Target, a bacterial sulfur relay protein of the TusE/DsrC/DsvC family: MPIATIAGVEIEVDEEGFILEPDKWTPEIGEELAKEVGSSPMDEERWKVVHALRSYYQEYGMVPPLRQITKVTGVDMKRLYELFPYGPGKGPAKIGGLTKPAGCV

Starting design, a 64-residue minibinder: SNPRERLAFEYMLEAIADRAYYEGDSKEEIKELIKELREMVDPEFYEELEEFKEEVMEIVEANQ

Predicted starting complex, target first:
Amino acid sequence: MPIATIAGVEIEVDEEGFILEPDKWTPEIGEELAKEVGSSPMDEERWKVVHALRSYYQEYGMVPPLRQITKVTGVDMKRLYELFPYGPGKGPAKIGGLTKPAGCV
Amino acid sequence: SNPRERLAFEYMLEAIADRAYYEGDSKEEIKELIKELREMVDPEFYEELEEFKEEVMEIVEANQ
């Protein structure tokens, strides 16, 4: 069970670097994860997407599908890929300390 | 449709968008994938598929 140190916090991660201890997540951890996946520096637009996913996950227990992300955030599909080159759902899920989305590569 | 059909539809749309963005598939290749998907799904998904087609074509055209 791998342990990473992210923003000074020792935290369990899976083999792809998704955190396994969601209660330890902080925005500072999110910024460090963003560096790993090509979404650094985090700005207002990227944070809007990440926080929308976190809110959806809190409410529904899953990462939203891509088209739901576009509807909730107002960020169109092309822009989501530009902001999150790791994956338009997988990127913000990892940065937000959420579980890996089902079906994403 | 049931929740499994909804989820499968969403994943197939994401796969098509990934082809457009990461693999740079041509406009015609993407249109063919959408046509194939339309033939596989219940008519209740057709309006959403048309909305998706418009959205994904912005990605395709940006790669021109």
């Amino acid at each position: 069970m791998p342990i990473a140190t992210i923003a000074g916090v020792e935290i369990e991660v899976d083999e792809e670097g998704f955190i396994l201890e969601p209660d330890k997540w902080t925005p500072e951890i999110g910024e460090e994860l963003a560096k790993e996946v090509g979404s650094s520096p985090m700005d207002e637009e990227r944070w809007k997407v990440v926080h929308a996913l976190r809110s959806y996950y809190q409410e529904y227990g899953m990462v939203p599908p891509l088209r739901q992300i576009t509807k909730v955030t107002g960020v169109d599909m092309k822009r989501l890929y530009e902001l999150f080159p790791y994956g338009p759902g997988k990127g913000p899920a990892k940065i937000g300390g959420l579980t890996k989305p089902a079906g994403c590569v | 449709s049931n929740p499994r059909e909804r989820l499968a539809f969403e994943y197939m749309l994401e796969a098509i968008a990934d082809r457009a963005y990461y693999e740079g598939d041509s406009k015609e290749e993407i249109k063919e994938l959408i046509k194939e998907l339309r033939e596989m799904v219940d008519p209740e998904f057709y309006e959403e598929l048309e909305e998706f087609k418009e959205e994904v074509m912005e990605i395709v055209e940006a790669n021109q």

The binder laid its first and third helices against a site that combined helical target residues, including L66, R67, M77, K78 and Y81, with neighbouring loops. Along binder helix 1, E14 and D18 hydrogen-bonded to the target's L66 backbone and Y81 respectively, while A17, Y21 and Y22 packed around that tyrosine. From binder helix 3, E48, E51 and E55 formed salt bridges with the target's R67, and F52 and I59 covered its M77.

All structures and effects on binding described here came from computer prediction, with no laboratory measurement. Each design was made by swapping residues in the incumbent, the best binder up to that point, and was compared with it.

## Design 1: N2S/Y11I

N2S/Y11I ranked higher than the starting binder. Position 2, in a loop, had no stable contact with the target as either residue. On helix 1, Y11 had packed against the target's A102 and G103 and hydrogen-bonded to the A102 backbone. Isoleucine kept only the G103 packing, so that hydrogen bond appeared dispensable. A compact hydrophobic side chain may suit this loop of small residues, but neither swap was tested alone. Both were carried forward.

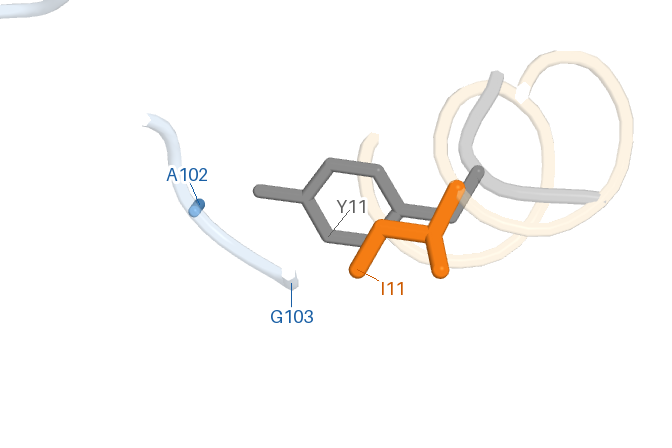
Y11I beside the target's A102 and G103, with the old side chain in gray, the new one in orange and target residues in blue. In every panel, a dashed line is a polar contact in that particular model; the text follows the consensus of the predictions, so the two can differ.

## Design 2: A17I/D18I/E51D

With A17I/D18I/E51D, predicted affinity was much lower, and the binder could not be placed reliably. In the incumbent, A17 packed on the target's Y81, D18 hydrogen-bonded to it, and E51 paired with the target's R67. Isoleucine could have crowded the alanine's space, and at 18 it had no polar side chain to offer. The shorter aspartate may also have struggled to reach R67. Any of these could have been responsible.

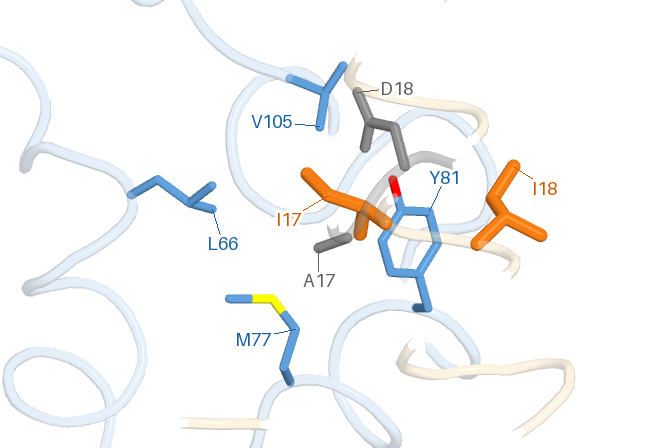
A17I and D18I with the target's L66, M77, Y81 and V105.

## Design 3: E48D

E48D alone ranked far worse, giving no trustworthy model of the complex. E48, on helix 3, had formed a salt bridge with the target's R67. Aspartate keeps the charge but is one methylene shorter, so reach may have mattered in this particular background, although the contacts could not establish why the loss was so large.

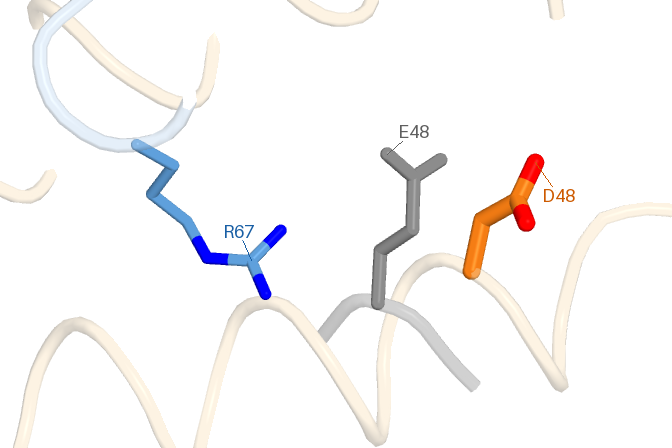
E48D laid onto the earlier design's pose, with the target's R67.

## Design 4: L13M

The L13M binder was predicted to bind better and became the incumbent. Both leucine and methionine at this helix 1 position packed on the target's R67. Arginine has a hydrocarbon stem beneath its charged tip, and the flexible, unbranched methionine plausibly fitted along it more closely. Because this was a lone swap, the gain belonged to it.

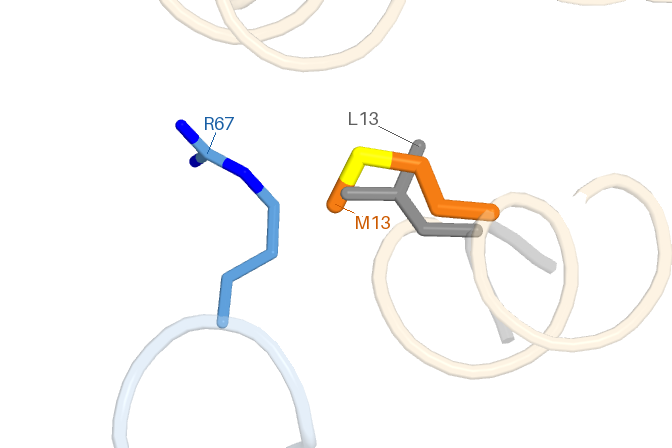
L13M next to the target's R67.

## Design 5: E39K/M40K/E48D

E39K/M40K/E48D ranked better, and all three swaps were kept. Positions 39 and 40, on helix 2, made no lasting target contact before or after. In the incumbent carrying M13, E48 only grazed the target's R67, whereas the new D48 formed a salt bridge with it. The binder's E14 also gained packing against the target's V105.

The same E48D swap had ranked far worse in design 3, so aspartate was not inherently too short. M13 or the new lysines may have altered how position 48 met R67, and the gain could not be assigned to any one swap.

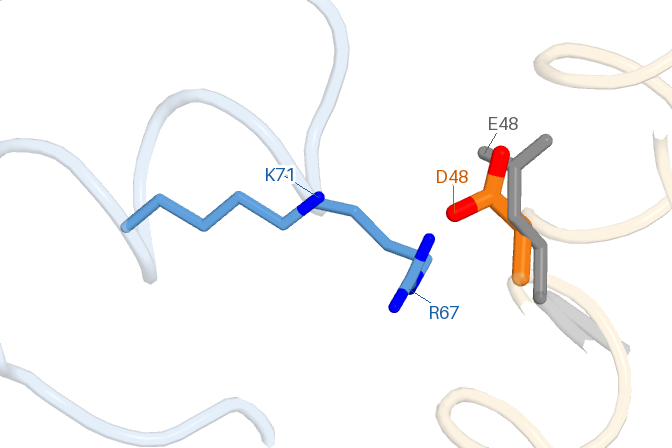
E48D with the target's R67 and K71.

## Design 6: D25L/K27E/V41I

Predicted affinity dropped sharply with D25L/K27E/V41I, and no dependable binding position emerged. Loop residues D25 and V41 and helix 2 residue K27 had all lacked steady target contacts, so the interface offered no explanation. One possibility was a disturbance of the turns that position the binder's helices.

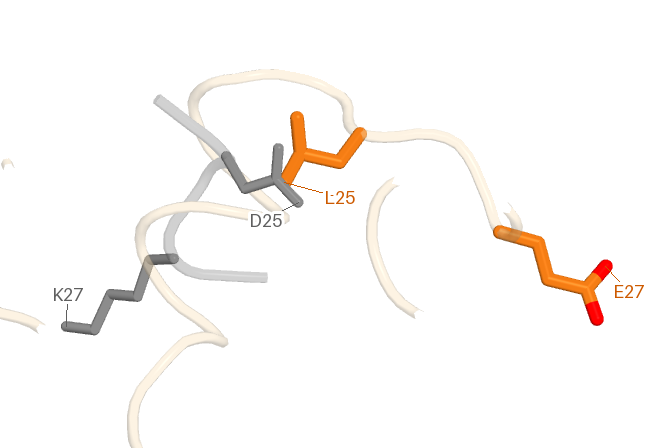
K27E and D25L laid onto the earlier design's pose, with no target residue near enough to draw.

## Design 7: D42K

D42K ranked about level with the incumbent and was not adopted. This loop position did not engage the target with either charge, which fitted the lack of effect.

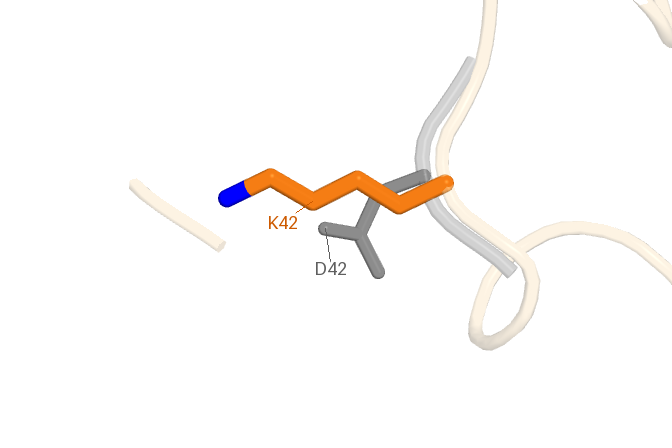
D42K, with no target residue close enough to show.

## Design 8: D18H/D48E/E58K

The D18H/D48E/E58K binder was predicted to bind much worse. D18 had hydrogen-bonded to the target's Y81 through both side chain and backbone. Histidine lost those bonds and merely brushed the target's Y81 and V105, and the binder's I11 came away from the target's G103. The restored E48 still formed the R67 salt bridge. K58 removed a like-charge pairing with the target's D76, but made only faint contact with D76 and K78. The lost Y81 bonds were the likeliest cause, though no design isolated position 18.

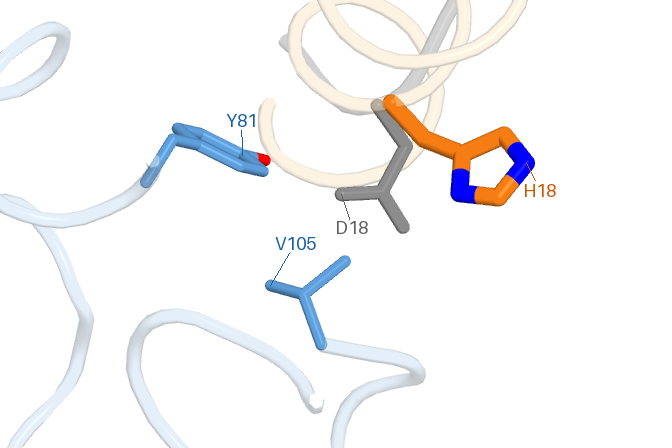
D18H with the target's Y81 and V105.

## Design 9: E32K

E32K left predicted affinity essentially unchanged, and the incumbent stayed. Neither glutamate nor lysine at this helix 2 position held a contact with the target, and both residues sit comfortably in helices.

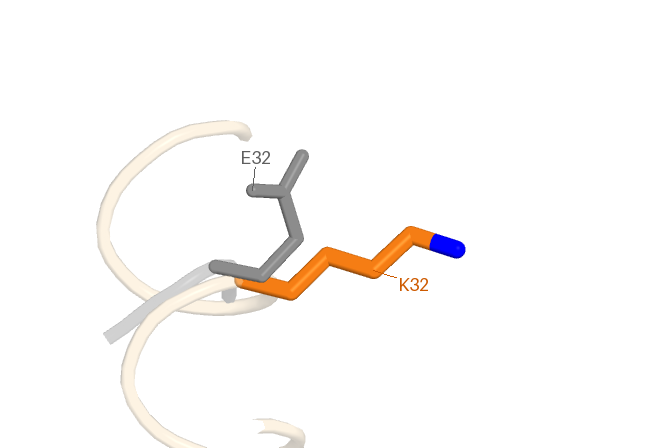
E32K, with no target residue within drawing range.

## Design 10: E32K/E44D

Combining E32K/E44D gave much the same rank as the incumbent, so neither swap was kept. Position 44, on helix 3, had no steady target contact with either acid, and K32 again had none.

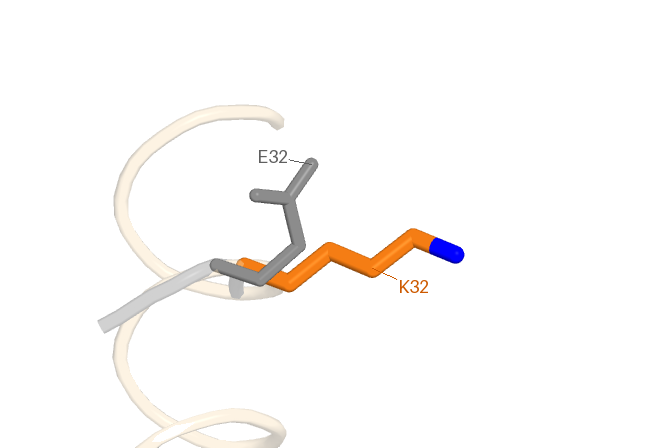
E32K in this paired design, with no target residue close enough to draw.

## Design 11: E44D

On its own, E44D was predicted to bind about as well as the incumbent, which remained in place. Again the residue did not engage the target. Together with design 9, this showed that the neutral result for the pair had not concealed opposing effects.

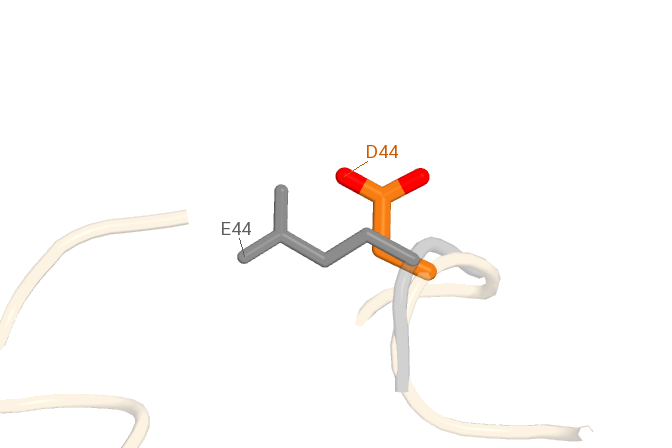
E44D, with no target residue near enough to show.

## Design 12: A62W

A62W ranked lower. Near the end of helix 3, alanine had packed on the target's K78, and tryptophan did the same without gaining another partner. An aromatic ring can lie favorably along a lysine, but here its bulk may have been awkward to accommodate.

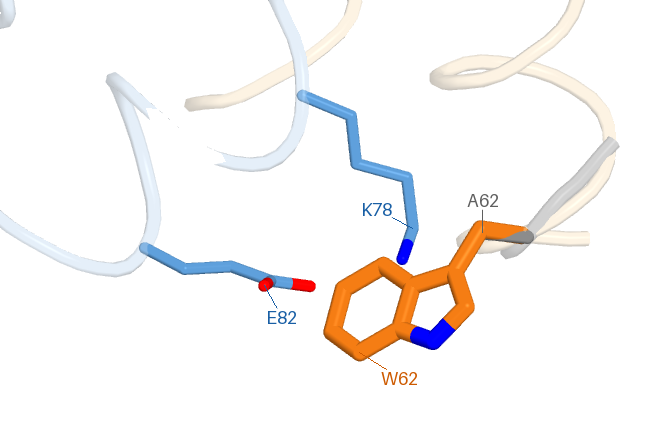
A62W with the target's K78 and E82.

## Design 13: M12A/E54P

For M12A/E54P, predicted affinity was far lower. Neither position contacted the target steadily before or after, yet packing was lost elsewhere, between binder E14 and target V105 and between binder F52 and target R67. Proline lacks the backbone NH that a helix needs and may have distorted helix 3 near F52. Trimming M12 could also have loosened the binder's own packing.

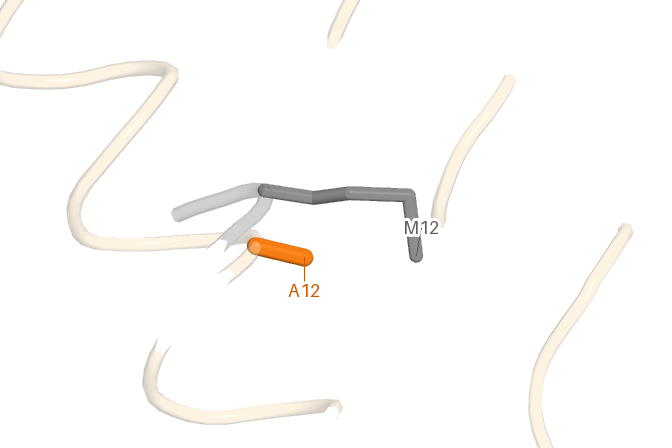
M12A, with no target residue close enough to draw.

## Design 14: M13K

M13K was predicted to bind far worse, and its placement on the target was uncertain. Methionine had packed on the target's R67. Lysine is similarly long and flexible, but it would bring a positive charge up against that arginine. With leucine workable and methionine better, this suggested a preference for an uncharged, hydrophobic side chain.

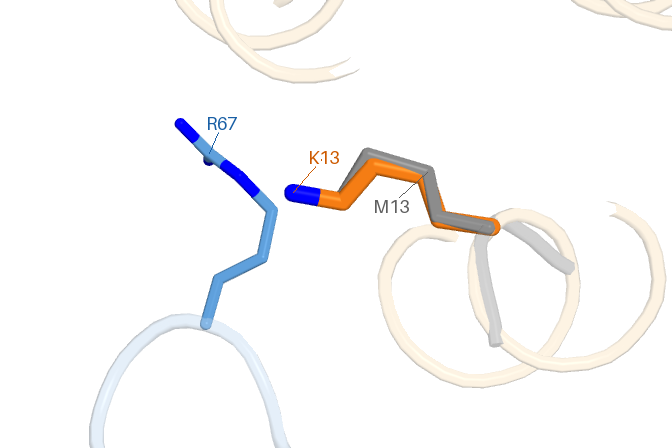
M13K laid onto the earlier design's pose, beside the target's R67.

## Design 15: A17H/Y21L/E55M

A17H/Y21L/E55M ranked much lower, with no reliable bound arrangement. A17 and Y21 had packed on the target's Y81, while E55 had paired with its R67 and packed on its M77. The swaps added bulk at 17, removed an aromatic ring at 21 and erased the charge at 55. As in design 2, enlarging A17 accompanied a large loss, but other swaps obscured its share.

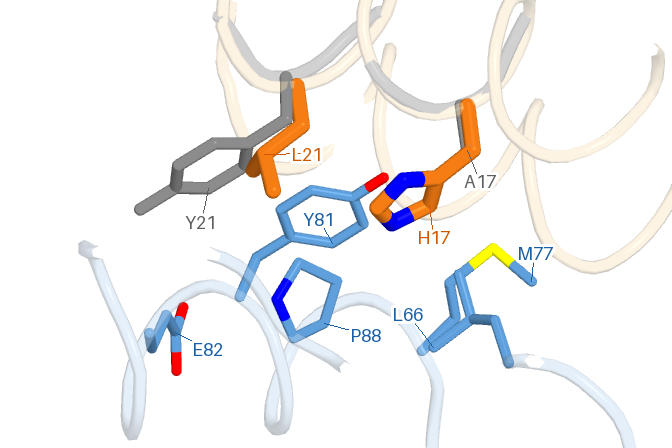
A17H and Y21L laid onto the earlier design's pose, with the target's L66, M77, Y81, E82 and P88.

## Design 16: M13Q/E14M

The pair M13Q/E14M ranked far worse and could not be positioned with confidence. Glutamine put a polar amide where M13 had packed on the target's R67. E14 had hydrogen-bonded to the target's L66 backbone and packed on L66 and V105; methionine might imitate the packing but is a poor hydrogen-bond partner. Either change could have caused the drop.

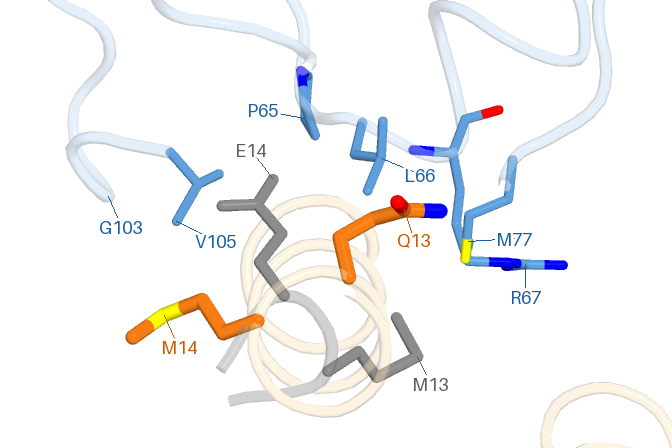
E14M and M13Q laid onto the earlier design's pose, with the target's P65, L66, R67, M77, G103 and V105.

## Design 17: F52L/E55M/E58L

F52L/E55M/E58L had much lower predicted affinity and yielded no convincing complex. F52 had packed on the target's R67 and M77, and leucine offered a smaller, nonaromatic surface. M55 could not keep the R67 salt bridge. Any relief from removing the E58 charge near the target's D76 was evidently insufficient, though the separate effects remained unknown.

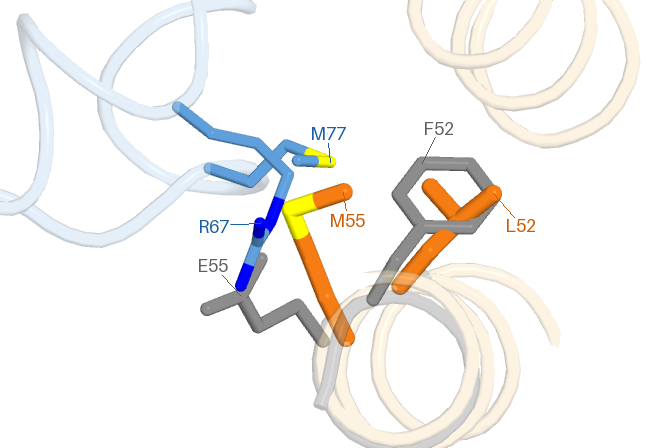
E55M and F52L laid onto the earlier design's pose, with the target's R67 and M77.

## What the predictions favored

Design 5 was the best overall. Carrying N2S/Y11I/L13M/E39K/M40K/E48D, it ranked far higher than the starting binder, and its interface was predicted with confidence.

Its sequence: SSPRERLAFEIMMEAIADRAYYEGDSKEEIKELIKELRKKVDPEFYEDLEEFKEEVMEIVEANQ

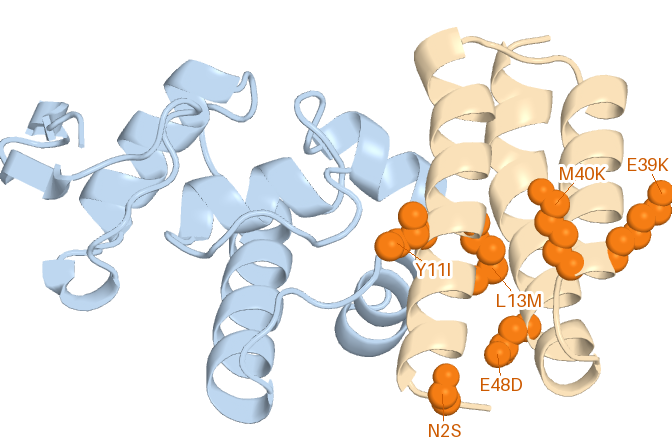
The whole final complex, with the target in pale blue, the binder in pale orange and side chains that differ from the start as orange spheres.

The predictions favored surrounding the target's R67 with both hydrophobic packing and negative charge: methionine at binder position 13, phenylalanine at 52, and acids at 48, 51 and 55. The best acid length at 48 depended on the rest of the sequence.

Around the target's Y81, they favored a small A17, a hydrogen-bonding D18 and aromatic Y21, although these were only changed alongside other swaps. Binder Y22 and I59 also packed there but were never varied. Binder E14 supplied the hydrogen bond to the target's L66 backbone, and I11 rested on its A102 and G103.

The clearest things to avoid were lysine at binder position 13 and, less severely, tryptophan at 62. Combinations that put proline in helix 3, altered the loops at 25 and 41, or stripped polar contacts from 14, 18 or 55 also ranked far worse. The swaps tried at 32, 42 and 44 made little predicted difference.